# Tuning an antibody Fv against a bacterial LTXXQ motif family protein

One lysine stands out at this mostly helical site on a bacterial LTXXQ motif family protein. The starting Fv meets it with two acidic side chains, a tyrosine and a threonine.

Target: MKKIIVLLLLLTVSVAQAQKNQKAVALAEKLSKVMEFDEDQNAKLLELILDRNNKKRALRKEYADDKDTFKVKAKEVEKAYNKDLRVLAGIEKFKLLVVYRKAKRAANN

Starting Fv: VH: QVQLVQSGAEVKKPGSSVKVSCKASGYTFKDYGIHWVRQAPGQGLEWMGEIFTLEGETDYNQRFKGRVTITADESTSTAYMELSSLRSEDTAVYYCARSMLKRYGILVIWGQGTLVTVSS VL: DIVMTQTPLSLSVTPGQPASISCRSSQSLVSFFGTTLLHWYLQKPGQSPQLLIYEVSKRASGVPDRFSGSGSGTDFTLKISRVEAEDVGVYYCMQSVQTRLTFGQGTKLEIK

The predicted pose of the binder on its target:
Amino acid sequence: MKKIIVLLLLLTVSVAQAQKNQKAVALAEKLSKVMEFDEDQNAKLLELILDRNNKKRALRKEYADDKDTFKVKAKEVEKAYNKDLRVLAGIEKFKLLVVYRKAKRAANN
Amino acid sequence: QVQLVQSGAEVKKPGSSVKVSCKASGYTFKDYGIHWVRQAPGQGLEWMGEIFTLEGETDYNQRFKGRVTITADESTSTAYMELSSLRSEDTAVYYCARSMLKRYGILVIWGQGTLVTVSS
Amino acid sequence: DIVMTQTPLSLSVTPGQPASISCRSSQSLVSFFGTTLLHWYLQKPGQSPQLLIYEVSKRASGVPDRFSGSGSGTDFTLKISRVEAEDVGVYYCMQSVQTRLTFGQGTKLEIK
């Protein structure tokens, strides 16, 4: 009884983590196509996205009652992520992302 | 011959502002960030902030929050650092610097420095 | 902010003798990609800083091989195997793992 309950709890935690990872996998694949990443760069981008998401989630919990501090600290996390992304991509591949972002903003207007 | 050439020394009164220029040559200006680092007399190096010129995104040392503004003019390949509400403690040599190719934050190209003296 | 602490703050060395400078960081300098982002600069009298060593142990262009760097995590060392007169100046360690760059206090090297 107790071992079956523990196993079921572990399975449900694993399913929830897989769903969060699927959103990050989809984003990594989309941005990798934009930046023409190889498989190694795509895998590293996934790790970056997961790390950024985990840091923001922790900040959201810690500063649930202080939205202004959350916004400042979340912006710092995003800046760090973008700096790591520039290193991962190199300037030429990162320019592809800049072009994509500009085109997307123009389409939304 | 990648170069960063800064504007000349300045003498300023407390409460005023200073704007130091940093003209880049020998490379594609938009491809690199420009960093600003200062050094008070007899003291160490202190990072002030940067601008990533491709996107115009800035990042500042919180110690200077609200007093430092970093800008760039692509048409002249020139970066600027403006420090407002000057105090005597702001007397320093101000350097601009550019990173190593394909590496963030590894400052390899330095301007000659600009002495800013704040005296009452 | 990551605090960078150098020891000693001043060093007086007989020419031809070795020198060693320690740098300790308040946090790990290992980046997300596993690269350790610790760098060393020399500022000679009256000059702008110049890059000596990047990423712990890589010599910048034109830097003699008597300069070497080592370390990992939070503890790093710059060594000069044989100090020469042109090595006079202030040595700084610096980290670039965070968005905000921070320098050590500096180590002044003088010739005895």
């Amino acid at each position: 009884m107790k071992k079956i309950i523990v196993l079921l709890l572990l399975l449900t935690v694993s399913v929830a983590q897989a769903q969060k990872n699927q959103k990050a996998v989809a984003l990594a694949e989309k941005l990798s196509k934009v930046m023409e990443f190889d498989e190694d760069q795509n895998a590293k981008l996934l790790e970056l996205i997961l790390d950024r998401n985990n840091k923001k989630r922790a900040l959201r919990k810690e500063y649930a009652d202080d939205k202004d501090t959350f916004k400042v600290k979340a912006k710092e996390v995003e800046k760090a992520y973008n700096k790591d992304l520039r290193v991962l991509a190199g300037i030429e591949k990162f320019k592809l992302l800049v072009v994509y972002r500009k085109a997307k903003r123009a389409a939304n207007n | 011959q990648v170069q960063l050439v800064q504007s000349g020394a300045e003498v300023k009164k407390p409460g005023s502002s200073v704007k130091v220029s940093c003209k880049a040559s020998g490379y594609t200006f938009k491809d690199y960030g420009i960093h600003w680092v200062r050094q008070a007399p007899g003291q160490g190096l202190e990072w002030m902030g940067e601008i990533f010129t491709l996107e115009g995104e800035t990042d500042y040392n919180q110690r200077f929050k609200g007093r430092v503004t970093i800008t760039a003019d692509e048409s002249t390949s020139t970066a600027y650092m403006e420090l407002s509400s000057l105090r005597s403690e702001d007397t320093a040599v101000y350097y601009c610097a550019r990173s190593m190719l394909k590496r963030y934050g590894i400052l390899v190209i330095w301007g000659q420095g600009t002495l800013v003296t704040v005296s009452s | 902010d990551i605090v960078m602490t150098q020891t000693p703050l001043s060093l007086s060395v007989t020419p031809g003798q070795p020198a060693s400078i320690s740098c300790r960081s308040s946090q790990s300098l290992v980046s997300f990609f596993g690269t350790t982002l610790l760098h060393w600069y020399l500022q000679k009298p009256g000059q702008s800083p110049q890059l000596l060593i990047y990423e712990v142990s890589k010599r910048a262009s034109g830097v003699p091989d008597r300069f070497s760097g080592s370390g990992s995590g939070t503890d790093f060392t710059l060594k000069i195997s044989r100090v020469e007169a042109e090595d006079v100046g202030v040595y700084y360690c610096m980290q670039s793992v965070q968005t905000r760059l921070t320098f050590g206090q500096g180590t002044k090297l003088e010739i005895k």

All structures and binding outcomes here are computed, not measured. Binder residues carry H: or L: for the heavy or light chain, while target residues, such as that lysine, K83, have no prefix. Numbering is sequential along each chain. The baseline is the best design so far.

## 1. H:D31M and H:F52Q

In CDR-H1, H:D31 rests on I91 and forms a salt bridge with K95, close to the like-charged E92. In CDR-H2, H:F52 lies against R86, I91 and F94. Were the binder to take on both changes, the predicted result would be a large loss of binding.

The model cannot place this variant reliably. Losing a charge pair and an aromatic surface could explain that, though their shares can't be separated.

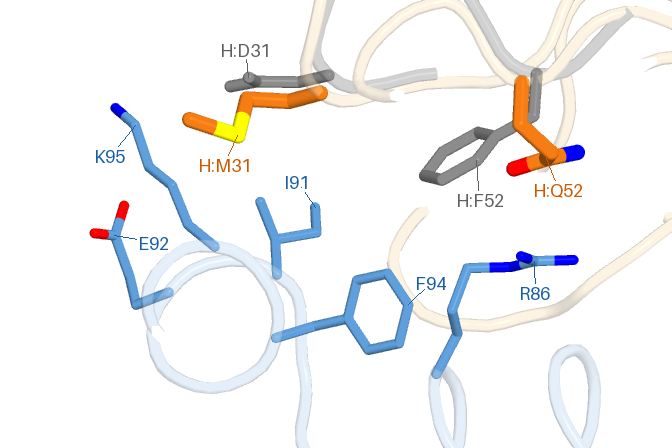
H:D31M and H:F52Q near R86, I91, F94 and K95, with old side chains gray, new ones orange and target residues blue. The close-ups each come from a single predicted structure, whose polar contacts are dashed; the text goes by what most predictions agree on, which may be fewer bonds.

## 2. H:E55D and L:T99V

H:E55 in CDR-H2 touches V98 and pairs with R101, while L:T99 in CDR-L3 sits against A80 and K83. Introduced into the baseline, these changes produce a computed gain in binding, and both are kept.

The shorter H:D55 gives up R101 and only grazes F94 and V98. L:V99 meets K79, and H:E50 gains a salt bridge with R86. Valine may suit the hydrocarbon stem of K79, but neither change can be credited alone.

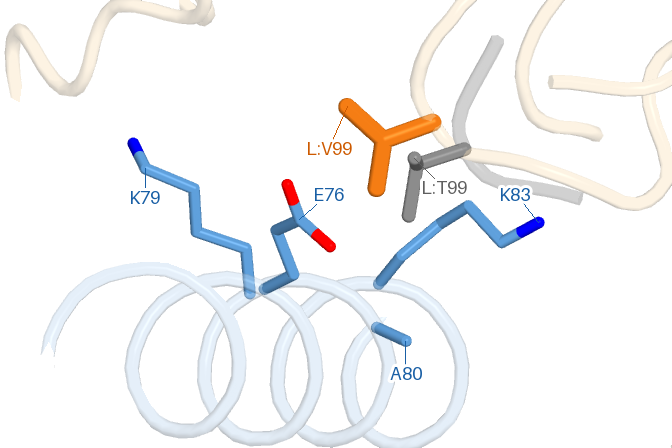
L:T99V beside E76, K79, A80 and K83.

## 3. L:F32I and L:F33H

These neighbours sit in CDR-L1, where L:F32 covers E47, L48 and D51, and L:F33 covers D84, V87 and L88. Per the model, replacing both probably lowers affinity sharply.

No dependable bound arrangement emerges. Isoleucine lacks a flat ring and histidine is more polar, so the pair presumably covers these helices less well.

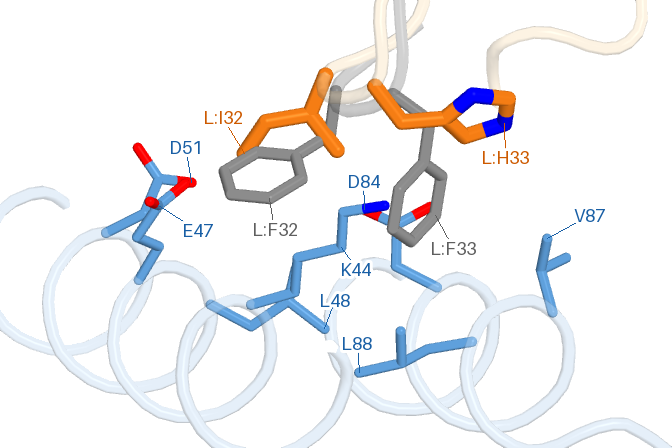
L:F32I and L:F33H, overlaid on the baseline pose, near L48, D51, V87 and L88.

## 4. H:Y104R

H:Y104 in CDR-H3 leans on K83. The predicted affinity with arginine here exceeds that of the baseline, so the change carries forward.

H:R104 touches A80 and K83 and adds a salt bridge with D84, although the H:E50 bridge to R86 and the H:F52 contact with I91 drop out. A long, positive side chain reaching the acid next to K83 plausibly helps in this background.

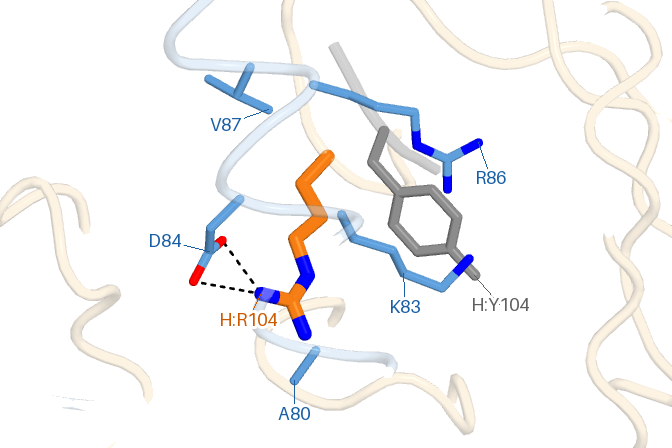
H:Y104R with A80, K83 and D84.

## 5. L:F32M

The L:F32 ring lies across E47, L48 and D51. With methionine in its place, binding is tentatively predicted to fall, and the baseline stands.

Methionine reaches the same three residues, but neighbouring L:F33 loses V87 and L88, and H:D55 loses V98. The rigid ring may help hold its neighbour in position in a way that a flexible chain cannot.

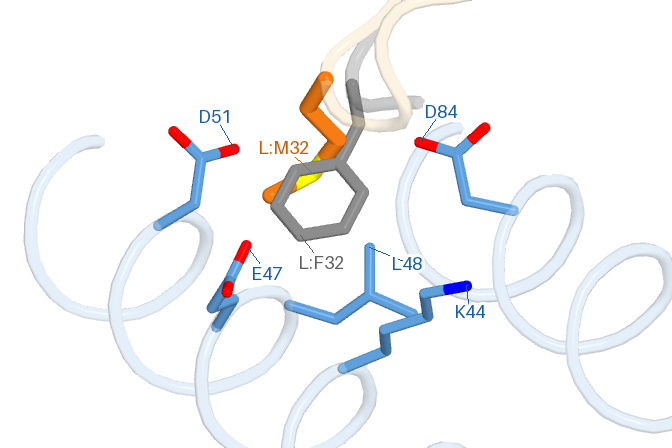
L:F32M facing E47, L48 and D51.

## 6. L:V99Q

In the current baseline, L:V99 nestles against K79, A80 and K83. Were it to become glutamine, the expected result would be a loss of binding.

L:Q99 keeps A80 and makes backbone-mediated hydrogen bonds with E76 and K83, but no longer touches K79. New hydrogen bonds need not repay the cost of stripping water from a polar group, and a compact side chain probably fits better.

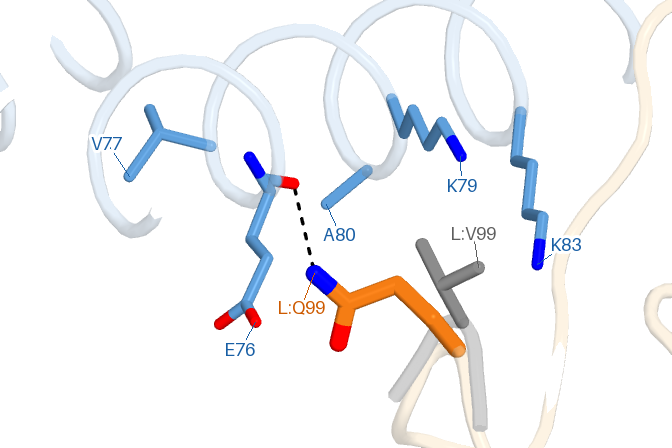
L:V99Q among E76, K79, A80 and K83.

## 7. L:F33S

L:F33 contacts D84 and the hydrophobic pair V87 and L88. Introduced into the baseline, serine produces a large loss in modelled binding.

L:S33 makes no lasting contact with the target, likely being too small and polar to cover that patch. This single change shows that L:F33 matters to the prediction in its own right.

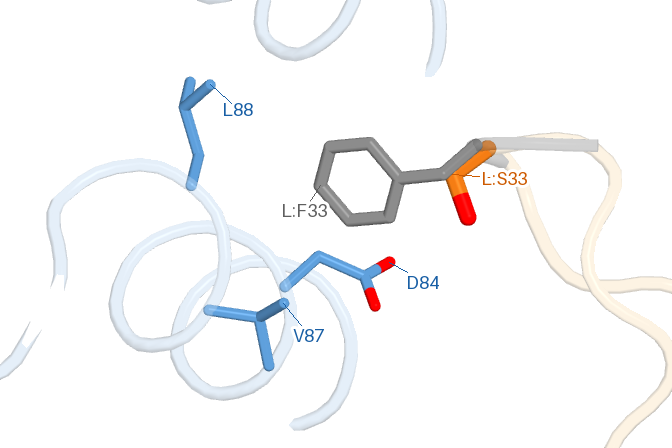
L:F33S opposite D84, V87 and L88.

## 8. H:T58N

H:T58 in CDR-H2 makes a backbone hydrogen bond to K79. Per the model, asparagine probably leaves affinity about the same, so threonine stays.

The bond survives, and H:D55 shifts from V98 to F94. A contact made through the main chain would reasonably tolerate a different side chain.

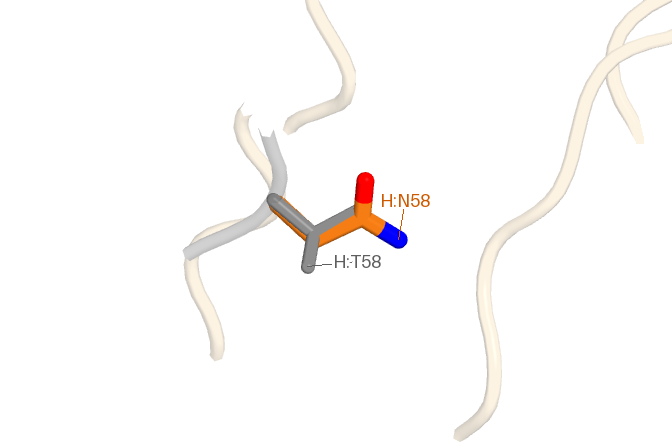
H:T58N, with no target residue near enough to be drawn.

## 9. H:K102N

H:K102 in CDR-H3 only brushes V87. The computed affinity conferred by asparagine exceeds that of the baseline, and this variant takes over.

H:N102 settles against G90, a loop residue, and hydrogen bonds to the backbone of I91. Glycine leaves the nearby main chain accessible, which likely suits a short amide.

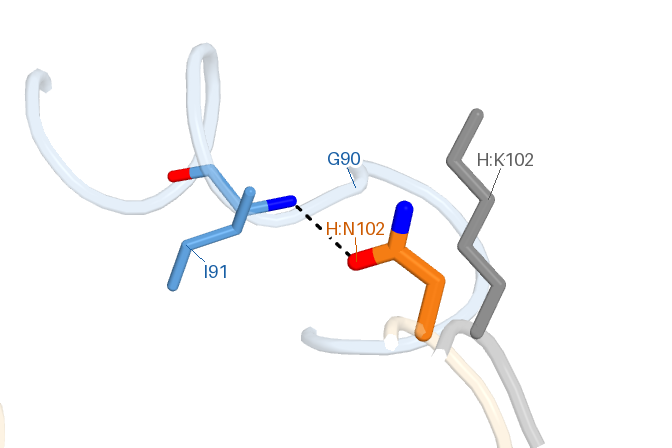
H:K102N next to G90 and I91.

## 10. H:R104H and L:V99T

H:R104 lies along K83 and D84 and pairs with the latter, while L:V99 touches K79, A80 and K83. Predicted binding after both changes appears roughly unchanged, and neither is kept.

Histidine retains only K83, and threonine retains A80 and K83. H:E50 and H:D59 lose their salt bridges to K83, while L:V97 gains a backbone hydrogen bond to it. These contacts don't readily explain the tie, but the D84 bridge seems dispensable here.

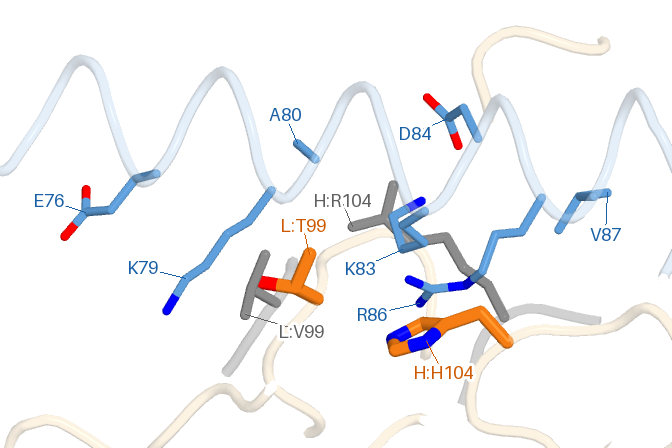
H:R104H and L:V99T around K79, A80, K83 and D84.

## 11. L:F32H and L:V99Y

L:F32 rests on E47, L48 and D51, and L:V99 on K79, A80 and K83. Were the binder to adopt both changes, the modelled result would be weaker binding.

Histidine loses E47, and tyrosine trades K79 and A80 for E76. Either added polarity at L:32 or added bulk at L:99 could be responsible.

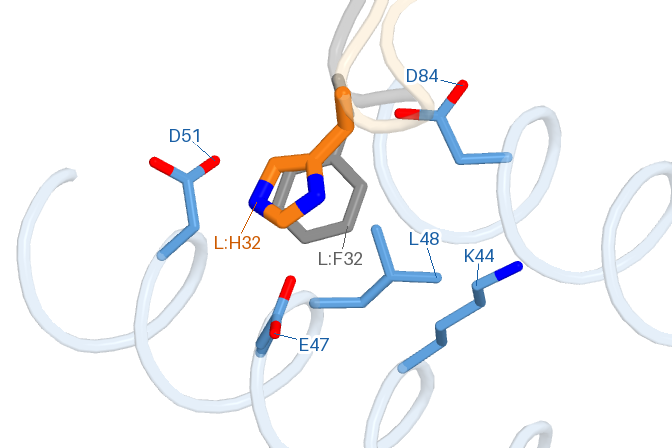
L:F32H near E47, L48 and D51.

## 12. H:R104K

H:R104 contacts K83 and holds its salt bridge with D84. Introduced into the baseline, lysine produces essentially no net change in predicted binding, so arginine remains.

H:K104 preserves both interactions, which suggests that arginine's particular head group is not required.

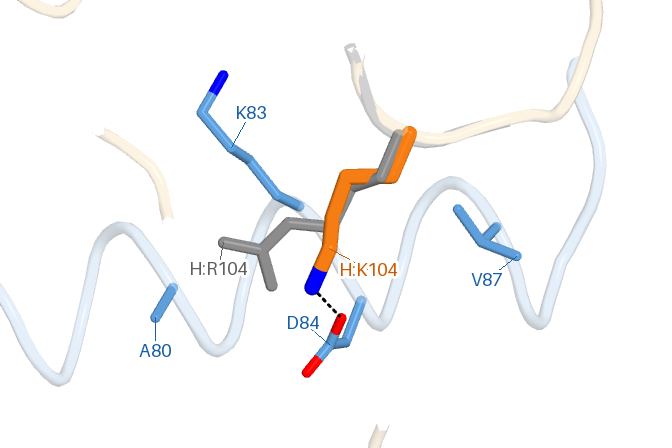
H:R104K alongside A80, K83, D84 and V87.

## 13. H:N102Y

H:N102 sits on G90 and bonds to the I91 backbone. Per the model, tyrosine probably lowers affinity for the target.

The ring touches both G90 and I91, but the hydrogen bond is gone. Taken with the earlier lysine, this suggests that a well-placed polar group is worth more here than size.

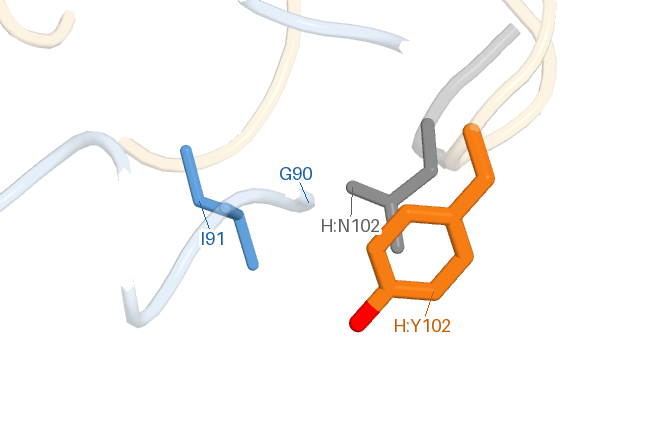
H:N102Y beside G90 and I91.

## 14. H:M100D and H:R104Y

H:M100 in CDR-H3 has no persistent target contact, whereas H:R104 engages K83 and D84. The affinity computed for the pair roughly equals that of the baseline, which is retained.

H:D100 makes no steady contact either, and H:Y104 touches only K83. As in variant 10, K83 loses its bridges to H:E50 and H:D59 and gains a backbone hydrogen bond with L:V97. Since arginine outranks tyrosine in variant 4, H:M100D or the newer H:N102 may offset the reversal, but the contacts don't settle it.

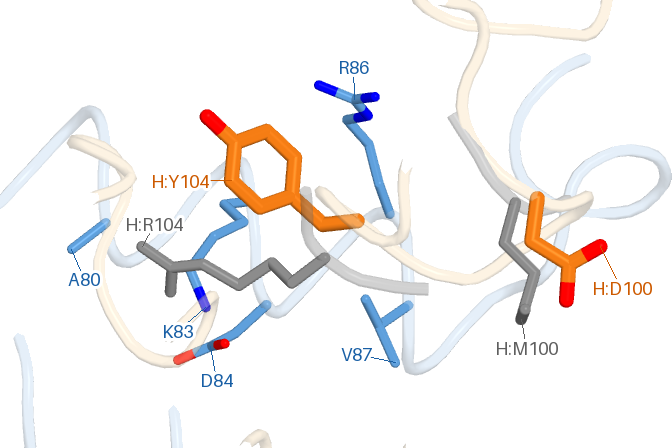
H:M100D and H:R104Y with K83, D84, R86 and V87.

## 15. H:F52Q and H:D55W

H:F52 spans R86, I91 and F94, and H:D55 touches V98. Binding after these changes is tentatively predicted to be reduced, so both are dropped.

H:Q52 hydrogen bonds to R86 but leaves I91 and F94. H:W55 covers F94 and V98, and H:D31 gains a backbone hydrogen bond to R86. The missing phenylalanine is a reasonable suspect, since both variants with H:F52Q fare poorly, but neither isolates it.

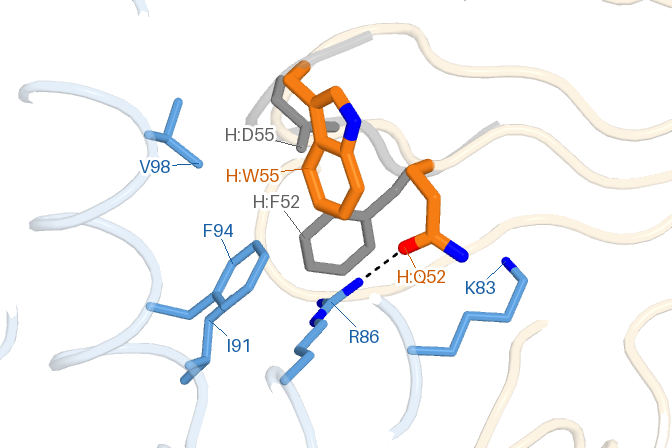
H:F52Q and H:D55W near R86, I91, F94 and V98.

## The best design and what the target wants

Variant 9 is the best overall. It carries H:E55D, H:K102N, H:Y104R and L:T99V, and is predicted to bind far better than the start, with a confidently modelled interface.

Final Fv: VH: QVQLVQSGAEVKKPGSSVKVSCKASGYTFKDYGIHWVRQAPGQGLEWMGEIFTLDGETDYNQRFKGRVTITADESTSTAYMELSSLRSEDTAVYYCARSMLNRRGILVIWGQGTLVTVSS VL: DIVMTQTPLSLSVTPGQPASISCRSSQSLVSFFGTTLLHWYLQKPGQSPQLLIYEVSKRASGVPDRFSGSGSGTDFTLKISRVEAEDVGVYYCMQSVQVRLTFGQGTKLEIK

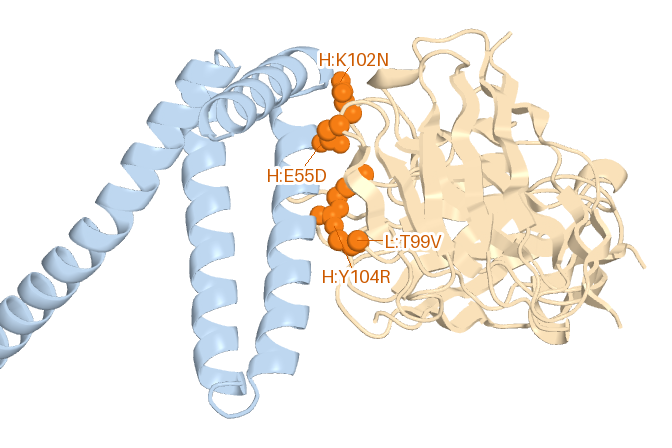
The final complex, with the target pale blue, the binder pale orange and side chains that differ from the start as orange spheres.

The predictions favor phenylalanine at L:33, over V87 and L88, and at L:32, over L48. With less direct evidence, they also favor it at H:52, against I91 and F94. H:102 does best with a short amide that reaches the I91 backbone, and L:99 with a compact side chain such as valine.

At H:104, arginine and lysine serve about equally beside D84, although histidine and tyrosine match them when paired with other changes. The best design also keeps acids at H:31, H:50 and H:59 facing the target's lysines, though none is tested alone. H:58 works through its backbone and tolerates asparagine.

The changes to avoid, on these predictions, are small, polar or flexible replacements for the phenylalanines and larger side chains at L:99 or H:102, even when they offer a new contact.